Designing a nanobody against a SnoaL-like protein from Cellvibrio

Our target is a SnoaL-like domain-containing protein from Cellvibrio: MLDQPENILHEKNELLVTRFLTSIFKHQITGQEKTALFSNTLMDTLSCQGFPEFNPQTSTELSGFLNYLLDVFRQPTISINTITADDTTVLIHFRIQGNHHEEFMGLTASCGKLLLTAHIRFTLRENKISEISMYNKHVSLTTNKGYTYELTNQQDPIPQ

Our starting nanobody, numbered sequentially like the target, is: QVQLQESGGGLVQAGGSLRLSCAASGYTFNIKIMGWYRQAPGKEREFVAAISRGGSTFYADSVKGRFTISRDNAKNTVYLQMNSLKPEDTAVYYCAARLPGERHLGYWGQGTQVTVSS

Co-folded model of the target and the binder:
């Protein structure tokens, strides 16, 4: 029946994170469904680090940041390239791509394809997310003609 | 030190509009983000909207599509345009500023009352 309690917990932690991200970005839930997701997934005491532009410090601020990302990345496609978990941590390599609709990290909206990849570490307490850290952010913009402009956590984009 | 002064609050009928202003003075060079929070009687203070130095905007779900935050860097002033106001928007609205270190908003205004009648 059950293998080991730690394996079941690790899988639950991975599912919690995956469900949260797909609900927000893929299904784009709103209203009371979104409120229930946040209540079931996030601790009241939430801490975020390394976010672009704005580090949320409450679940409502996180919702505001996620709304902003959906405005930046129109018609988004996400992927979780890697995922590992232990009793208290889920680490992912996250990718989001979409039509560049709003200003993002110094890039003016361009109608090109905007891509963000990052490592995201979720810390869990009491079966809910208590901390989210984003690092190794890489941003690229691909124009309609196929030219790619990259930001490498530097002040200026690298020309192509 | 940074001082924040709100203005523009008042009484309005449901469906109406108000524009809040928050002027920052003092040592404002290092302000990374400015925002609006509100507190209704008997409730905790809640996030409404924020704008980064780079112009990115962030909104609570309850106000997205109705409220617009903007800034005038030359005047060190942030505005909150509130449209389609509802009685549930009734609260004291506080301007806040976050400096480097970003664990919390470090400076707060004294608040301006917004009252929306049905």
């Amino acid at each position: 029946m059950l293998d080991q309690p730690e394996n079941i917990l690790h899988e639950k932690n991975e599912l919690l994170v995956t469900r949260f991200l797909t609900s927000i970005f893929k299904h784009q839930i709103t209203g009371q469904e979104k409120t229930a997701l946040f209540s079931n997934t996030l601790m009241d005491t939430l801490s975020c680090q390394g976010f672009p532009e704005f580090n949320p410090q409450t679940s409502t601020e996180l919702s505001g940041f996620l709304n902003y990302l959906l405005d930046v990345f129109r018609q988004p496609t996400i992927s979780i390239n890697t995922i590992t978990a232990d009793d208290t941590t889920v680490l992912i390599h996250f990718r989001i791509q979409g039509n560049h609709h709003e200003e993002f990290m110094g890039l003016t909206a361009s109608c090109g394809k905007l891509l963000l990849t990052a490592h995201i570490r979720f810390t869990l307490r009491e079966n809910k997310i208590s901390e989210i850290s984003m690092y190794n952010k890489h941003v690229s913009l691909t124009t309609n003609k196929g030219y790619t402009y990259e930001l490498t956590n530097q002040q200026d984009p690298i020309p192509q | 030190q940074v001082q924040l002064q709100e203005s523009g609050g008042g009484l309005v009928q449901a469906g109406g509009s108000l524009r809040l202003s928050c002027a920052a003075s003092g040592y404002t060079f290092n302000i990374k983000i400015m925002g609006w929070y509100r507190q209704a009687p008997g409730k905790e203070r809640e996030f409404v909207a924020a704008i980064s130095r780079g112009g990115s905007t962030f909104y609570a779900d309850s106000v997205k599509g109705r409220f617009t935050i903007s800034r005038d860097n030359a005047k060190n002033t942030v505005y909150l345009q509130m449209n389609s106001l509802k009685p549930e928007d009734t609260a004291v609205y506080y301007c806040a500023a976050r400096l480097p270190g970003e664990r919390h908003l470090g400076y707060w205004g004294q608040g301006t009352q917004v009252t929306v009648s049905s």

All the structures and binding outcomes here are computed, not measured.

The interaction between the target and the Ser52Asn/Phe58Gly variant is predicted to suffer greatly. In the starting design, our reference, CDR2 residue Ser52 hydrogen-bonds to the target's Glu53, while Phe58 rests against its Glu53, Phe54, Phe65 and Tyr68. The variant finds no reliable pose, plausibly because glycine leaves that largely aromatic patch uncovered.

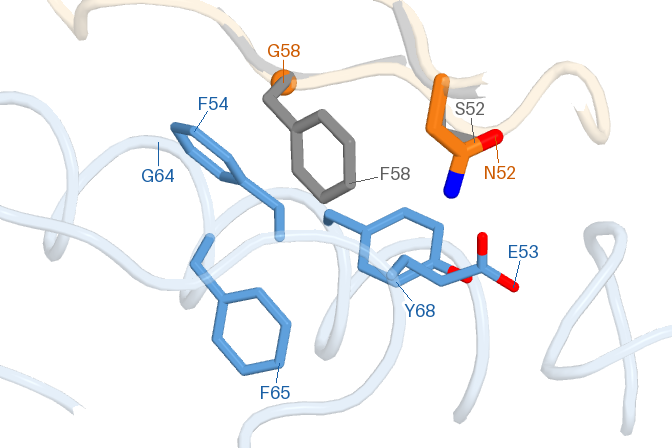
Ser52Asn/Phe58Gly beside target Glu53, Phe54, Phe65 and Tyr68, with old side chains gray, new ones orange and target residues blue. Only one of the repeated predictions is pictured each time, with dashes for its possible hydrogen bonds; the description keeps to bonds found in a majority of the models.

Following Thr57Tyr/Arg98Lys, the binder is expected to bind much less tightly. Thr57 in CDR2 only grazes the target's Tyr68, but Arg98 in CDR3 hydrogen-bonds to the target's Asn55 backbone and forms a salt bridge with its Glu61. Lysine keeps the charge with less reach, yet without a dependable pose we cannot blame either substitution.

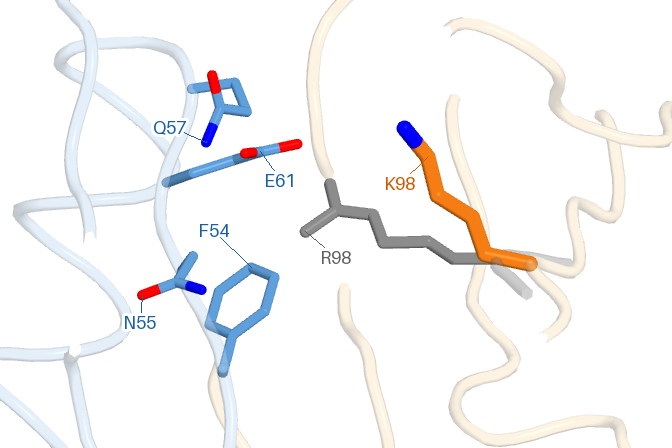
Arg98Lys near target Phe54, Asn55, Gln57 and Glu61.

The binder with His104Arg/Leu105Phe is predicted to outbind the reference. Neither CDR3 position had a steady contact before, and now Arg104 merely brushes the target's Gln57, so the contacts don't explain the gain. We carry both substitutions forward in a new reference.

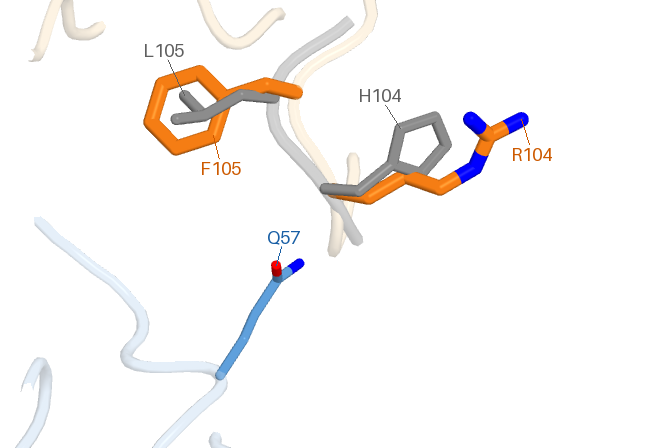
His104Arg/Leu105Phe with target Gln57.

The interaction between the target and the Ile33Val/Ser52Asp variant suffers badly in the prediction, and no convincing pose emerges. Ile33 in CDR1 lay against the target's Phe54, and valine is shorter. Aspartate, meanwhile, puts a negative charge where serine bonded to the target's Glu53, which probably invites repulsion.

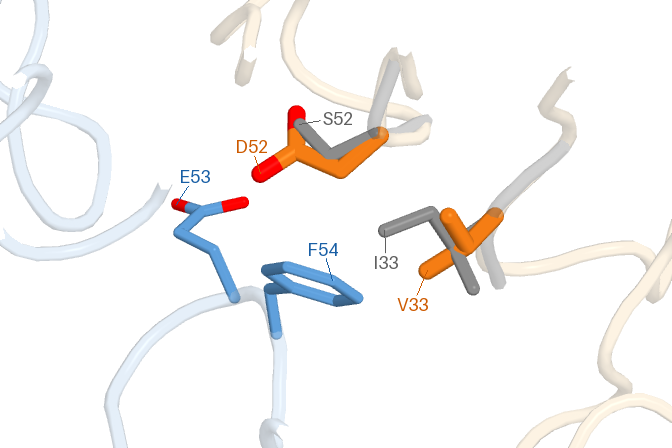
Ile33Val/Ser52Asp beside target Glu53 and Phe54.

Following Tyr59Ser/Arg103Asn, predicted binding is far weaker. In CDR2, Tyr59 skimmed the target's Gly64 and Asn67, and Ser59 makes a backbone hydrogen bond to that asparagine. In CDR3, Arg103 hydrogen-bonded to the target's Ser47 and, through its backbone, to Gln57, whereas Asn103 only grazes the target's Asn55. Those lost bonds may matter, but the two changes aren't separated.

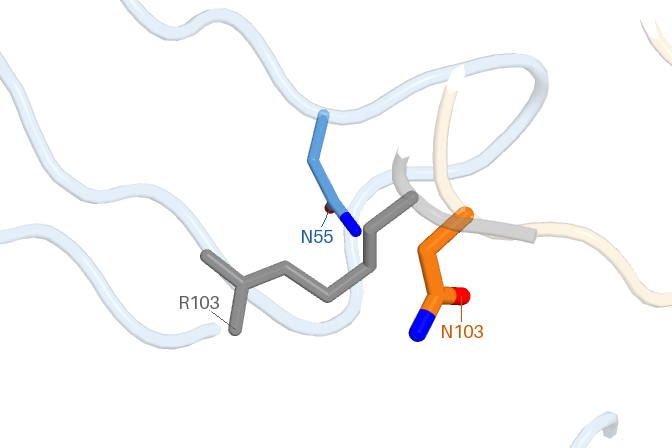
Arg103Asn near target Asn55.

The binder with Tyr59Glu/Arg98Lys is computed to underperform the reference by a wide margin. Glutamate replaces a lightly touching ring with a charge, and lysine replaces the arginine bonded to the target's Asn55 backbone. There is no trustworthy pose to show which change matters.

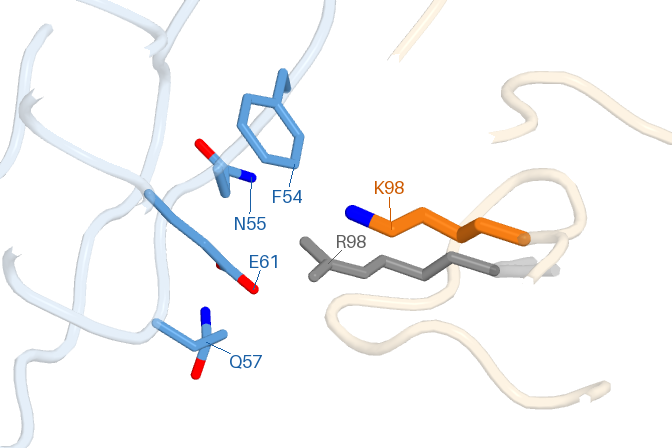
Arg98Lys alongside target Phe54, Asn55, Gln57 and Glu61.

The interaction between the target and the Ser52Asn/Pro100Glu/Arg103Asn variant is predicted to benefit greatly. Ser52 already hydrogen-bonded to the target's Glu53, but Asn52 engages both its side chain and its backbone, as a longer amide can. Asn103 gives up the bond to the target's Ser47 and keeps the backbone bond to Gln57. CDR3 position 100 makes no steady contact either way. Notice that both asparagines appeared earlier in losing variants, so their companions matter. All three substitutions enter the reference.

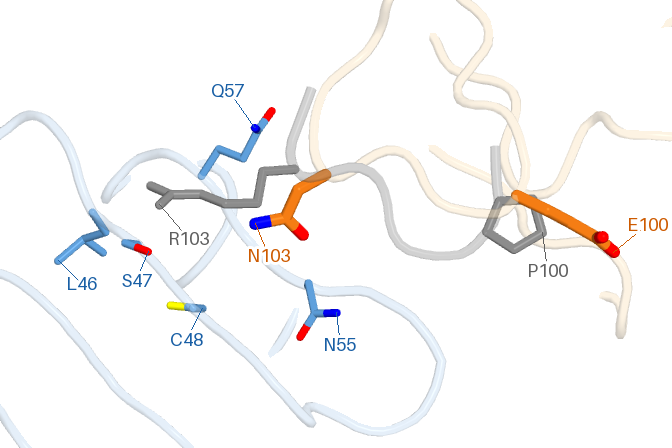
Pro100Glu and Arg103Asn with target Ser47, Asn55 and Gln57.

Following Phe58Tyr/Asn103Glu, the binder is expected to hold the target much less tightly, and its pose becomes uncertain. Tyrosine adds a hydroxyl to a ring nestled against the target's Phe54, Gly64, Phe65 and Tyr68, where there may be no room for it. Glutamate adds a charge where the binder's backbone met the target's Gln57.

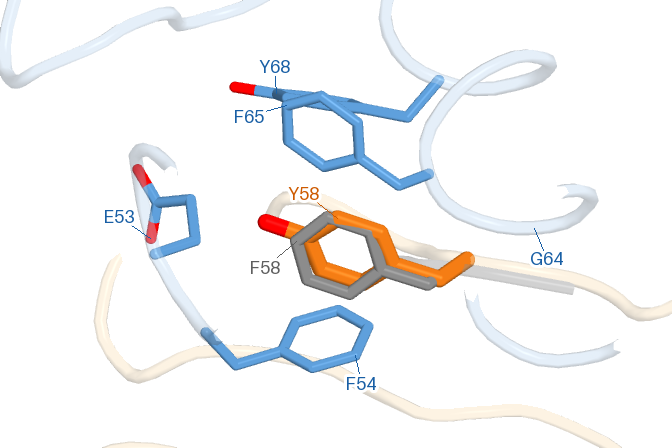
Phe58Tyr among target Glu53, Phe54, Gly64, Phe65 and Tyr68.

The binder with Ile33Leu/Arg98Phe falls far short of the reference in predicted binding. Both new residues still lean on the target's Phe54, but Phe98 cannot make arginine's bonds to Asn55 and Glu61. Elsewhere, the binder's Lys32 gains a bond to the target's Glu53 backbone as Asn52 loses one, and framework Phe47 leaves the target's Phe54. Perhaps the new shapes fit less well around that ring.

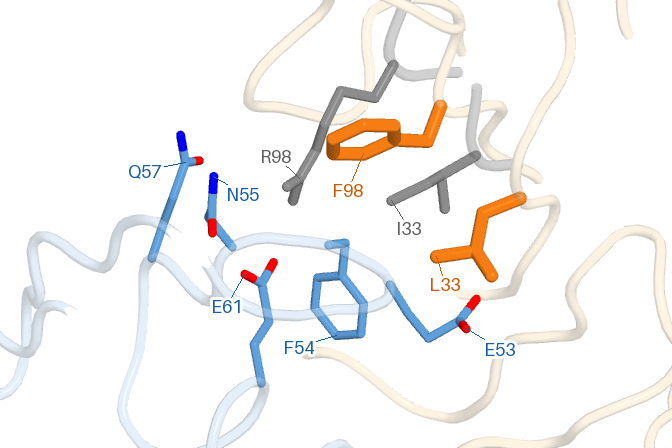
Ile33Leu/Arg98Phe beside target Glu53, Phe54, Asn55 and Glu61.

The interaction between the target and the Gly54Asp/Phe58Asn/Arg98Tyr variant is modelled as suffering severely, with no settled pose. Aspartate brings a negative charge to a CDR2 position that brushed the target's Glu103. Asparagine removes the ring from the aromatic patch, and tyrosine puts a bulky ring where arginine met the target's Phe54. Any of these could contribute.

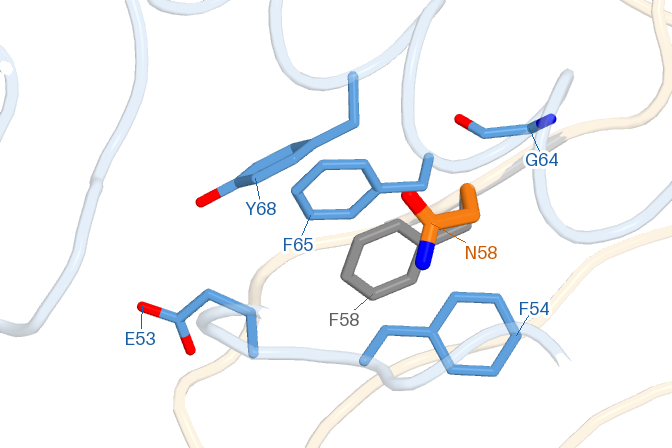
Phe58Asn near target Phe54, Phe65 and Tyr68.

Following Ile33Val/Phe105Ile, we get much weaker predicted binding and no reliable pose. In the current reference, Ile33 and Phe105 both press against the target's Phe54. The replacements are still hydrophobic but smaller, which suggests that this surface needs filling as well as matching in character.

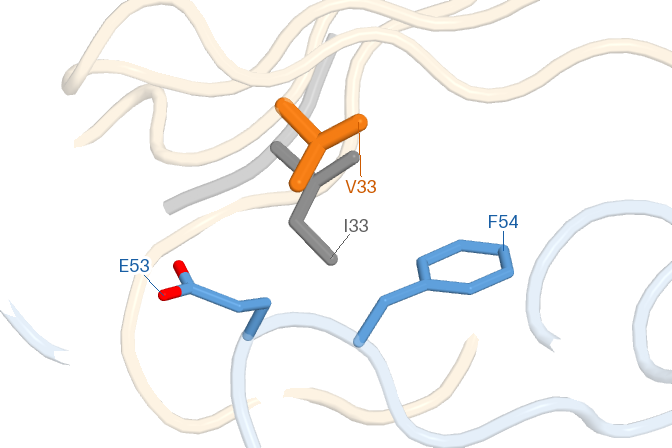
Ile33Val beside target Glu53 and Phe54.

The binder with Ser56Asn/Phe58His is predicted to underperform the reference heavily, and cannot be placed with confidence. Ser56 in CDR2 touched and hydrogen-bonded to the target's Tyr68, and asparagine needs more space. Histidine keeps a ring at 58, but a smaller, more polar one, probably a poorer partner for the target's aromatics.

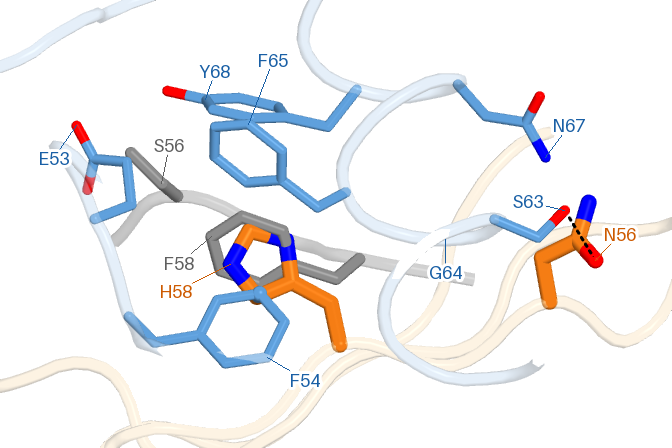
Ser56Asn/Phe58His near target Phe54, Phe65, Asn67 and Tyr68.

The interaction between the target and the Asn52Ser/Arg98Lys/Asn103Gly variant is expected to suffer greatly. Ser52 retains a hydrogen bond to the target's Glu53 but loses the one to its backbone. Lys98 only skims the target's Phe54 and Asn55, with no salt bridge to Glu61, so it seems to supply neither arginine's bonds nor its packing. Gly103 preserves the backbone bond to the target's Gln57, and Ser56 gains a bond to its Glu103.

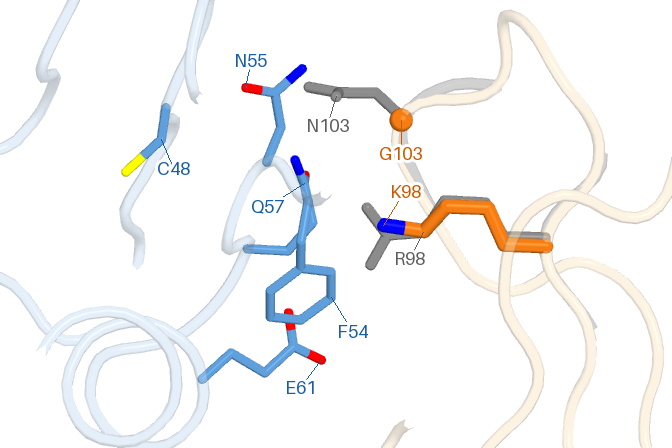
Arg98Lys and Asn103Gly with target Phe54, Asn55, Gln57 and Glu61.

Following Ser56Met/Phe58Trp, the binder is predicted to bind far less tightly. Methionine gives up serine's hydrogen bond to the target's Tyr68, and tryptophan enlarges the ring next to that same tyrosine. Crowding is a reasonable guess, though we have no firm pose to check it against.

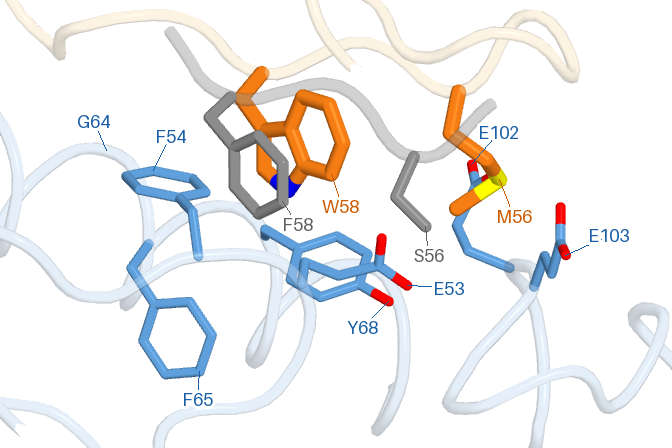
Ser56Met/Phe58Trp among target Phe54, Phe65, Tyr68, Glu102 and Glu103.

The binder with Ser56Gly/Arg98Ile outbinds the reference in the prediction. Gly56 drops the hydrogen bond to the target's Tyr68 and only brushes Tyr68 and Glu102. Ile98 keeps the packing against the target's Phe54 while giving up the bonds to Asn55 and Glu61, so that salt bridge is dispensable here. Around them, the binder's Ile33 settles against the target's Glu53, framework Tyr37 settles against its Glu61, and Lys32 takes over Asn52's bond to the Glu53 backbone. The binder's Phe47 leaves the target's Phe54. Smaller side chains may allow a closer fit, though neither substitution is tested alone. This becomes our reference.

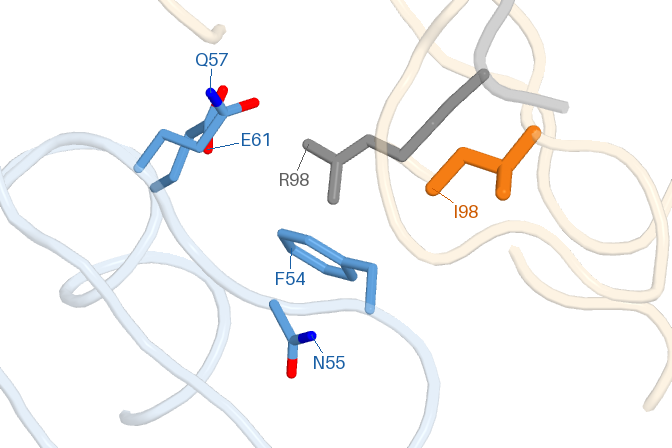
Arg98Ile near target Phe54, Asn55, Gln57 and Glu61.

The interaction between the target and the Asn52Arg/Arg104Asn variant is computed to suffer greatly. Asn52 hydrogen-bonded to the target's Glu53 and Glu103, and Arg52 forms salt bridges with both, plus a hydrogen bond to Tyr68. Asn104 hydrogen-bonds to the target's Gln57, where arginine packed. But the binder's Ile33 loses contact with the target's Glu53 and Phe54, and Phe58 comes away from Glu53. The long arginine may be winning its bonds at the expense of its neighbours' packing.

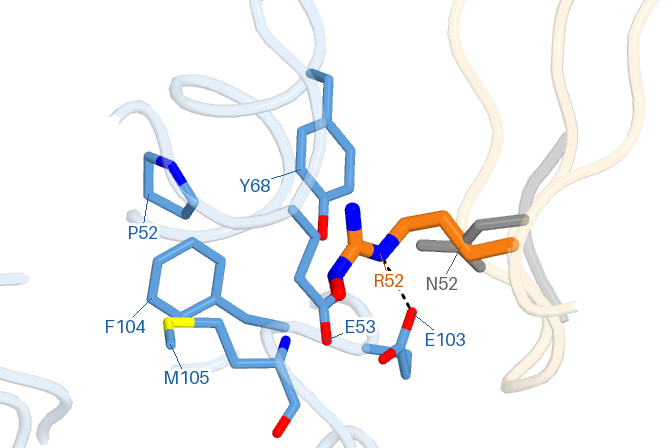
Asn52Arg among target Glu53, Tyr68 and Glu103.

Following Thr57Ser/Phe58Gly, predicted binding is much weaker. Ser57 makes a backbone hydrogen bond to the target's Glu102, which threonine only grazed. Gly58, however, just skims the target's Gly64 and Tyr68, leaving Glu53, Phe54 and Phe65 without the ring, and the binder's Asn52 stops packing against Glu53. The missing ring is the likelier cause.

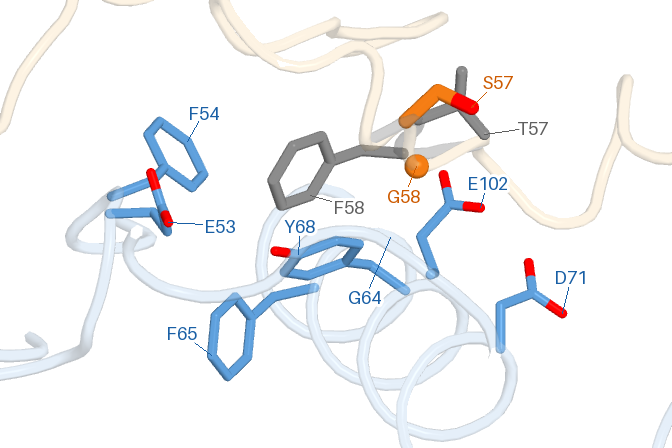
Thr57Ser/Phe58Gly near target Phe54, Phe65, Tyr68 and Glu102.

Our best design therefore carries Ser52Asn/Ser56Gly/Arg98Ile/Pro100Glu/Arg103Asn/His104Arg/Leu105Phe. It has a confidently modelled interface and is predicted to bind far better than the starting nanobody.

Its sequence is: QVQLQESGGGLVQAGGSLRLSCAASGYTFNIKIMGWYRQAPGKEREFVAAINRGGGTFYADSVKGRFTISRDNAKNTVYLQMNSLKPEDTAVYYCAAILEGENRFGYWGQGTQVTVSS

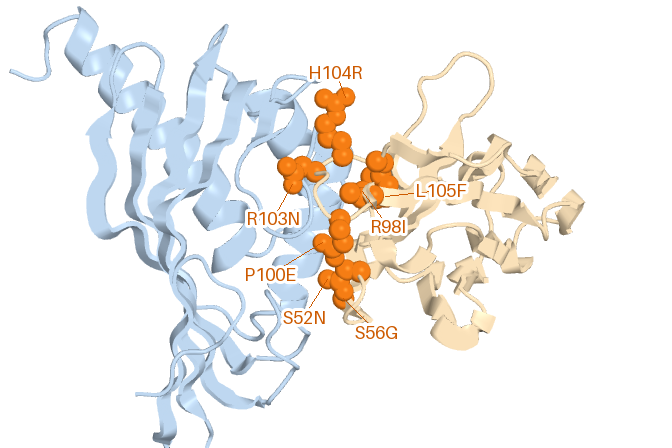
The final complex, with the target pale blue, the binder pale orange and side chains that differ from the start as orange spheres.

So what does this target want? The predictions favor well-fitted hydrophobic cover for its Phe54, Phe65 and Tyr68. Phe58 sits at the centre, and every variant replacing it loses, although always alongside other changes. Isoleucines at 33 and 98 complete the packing around the target's Phe54.

Beside that patch, the predictions favor a modest, neutral hydrogen-bonding side chain at 52, with asparagine reaching the target's Glu53 and Glu103, and a very small residue at 56. In CDR3, Asn103 and Arg104 lie against the target's Asn55 and Gln57. Several unchanged binder residues also carry the interface. Lys32 and Tyr59 hydrogen-bond to the target's Glu53 and Asn67 respectively, Tyr37 and Phe47 meet its Glu61, and framework Asp61 and Lys64 form salt bridges with its Lys34 and Asp71.

The combinations tried argue against shrinking or reshaping Ile33, either charge at 52, bulk at 56, and lysine or an aromatic ring at 98. Above all, the predictions favor preserving the packing around the target's Phe54 over adding salt bridges at its expense.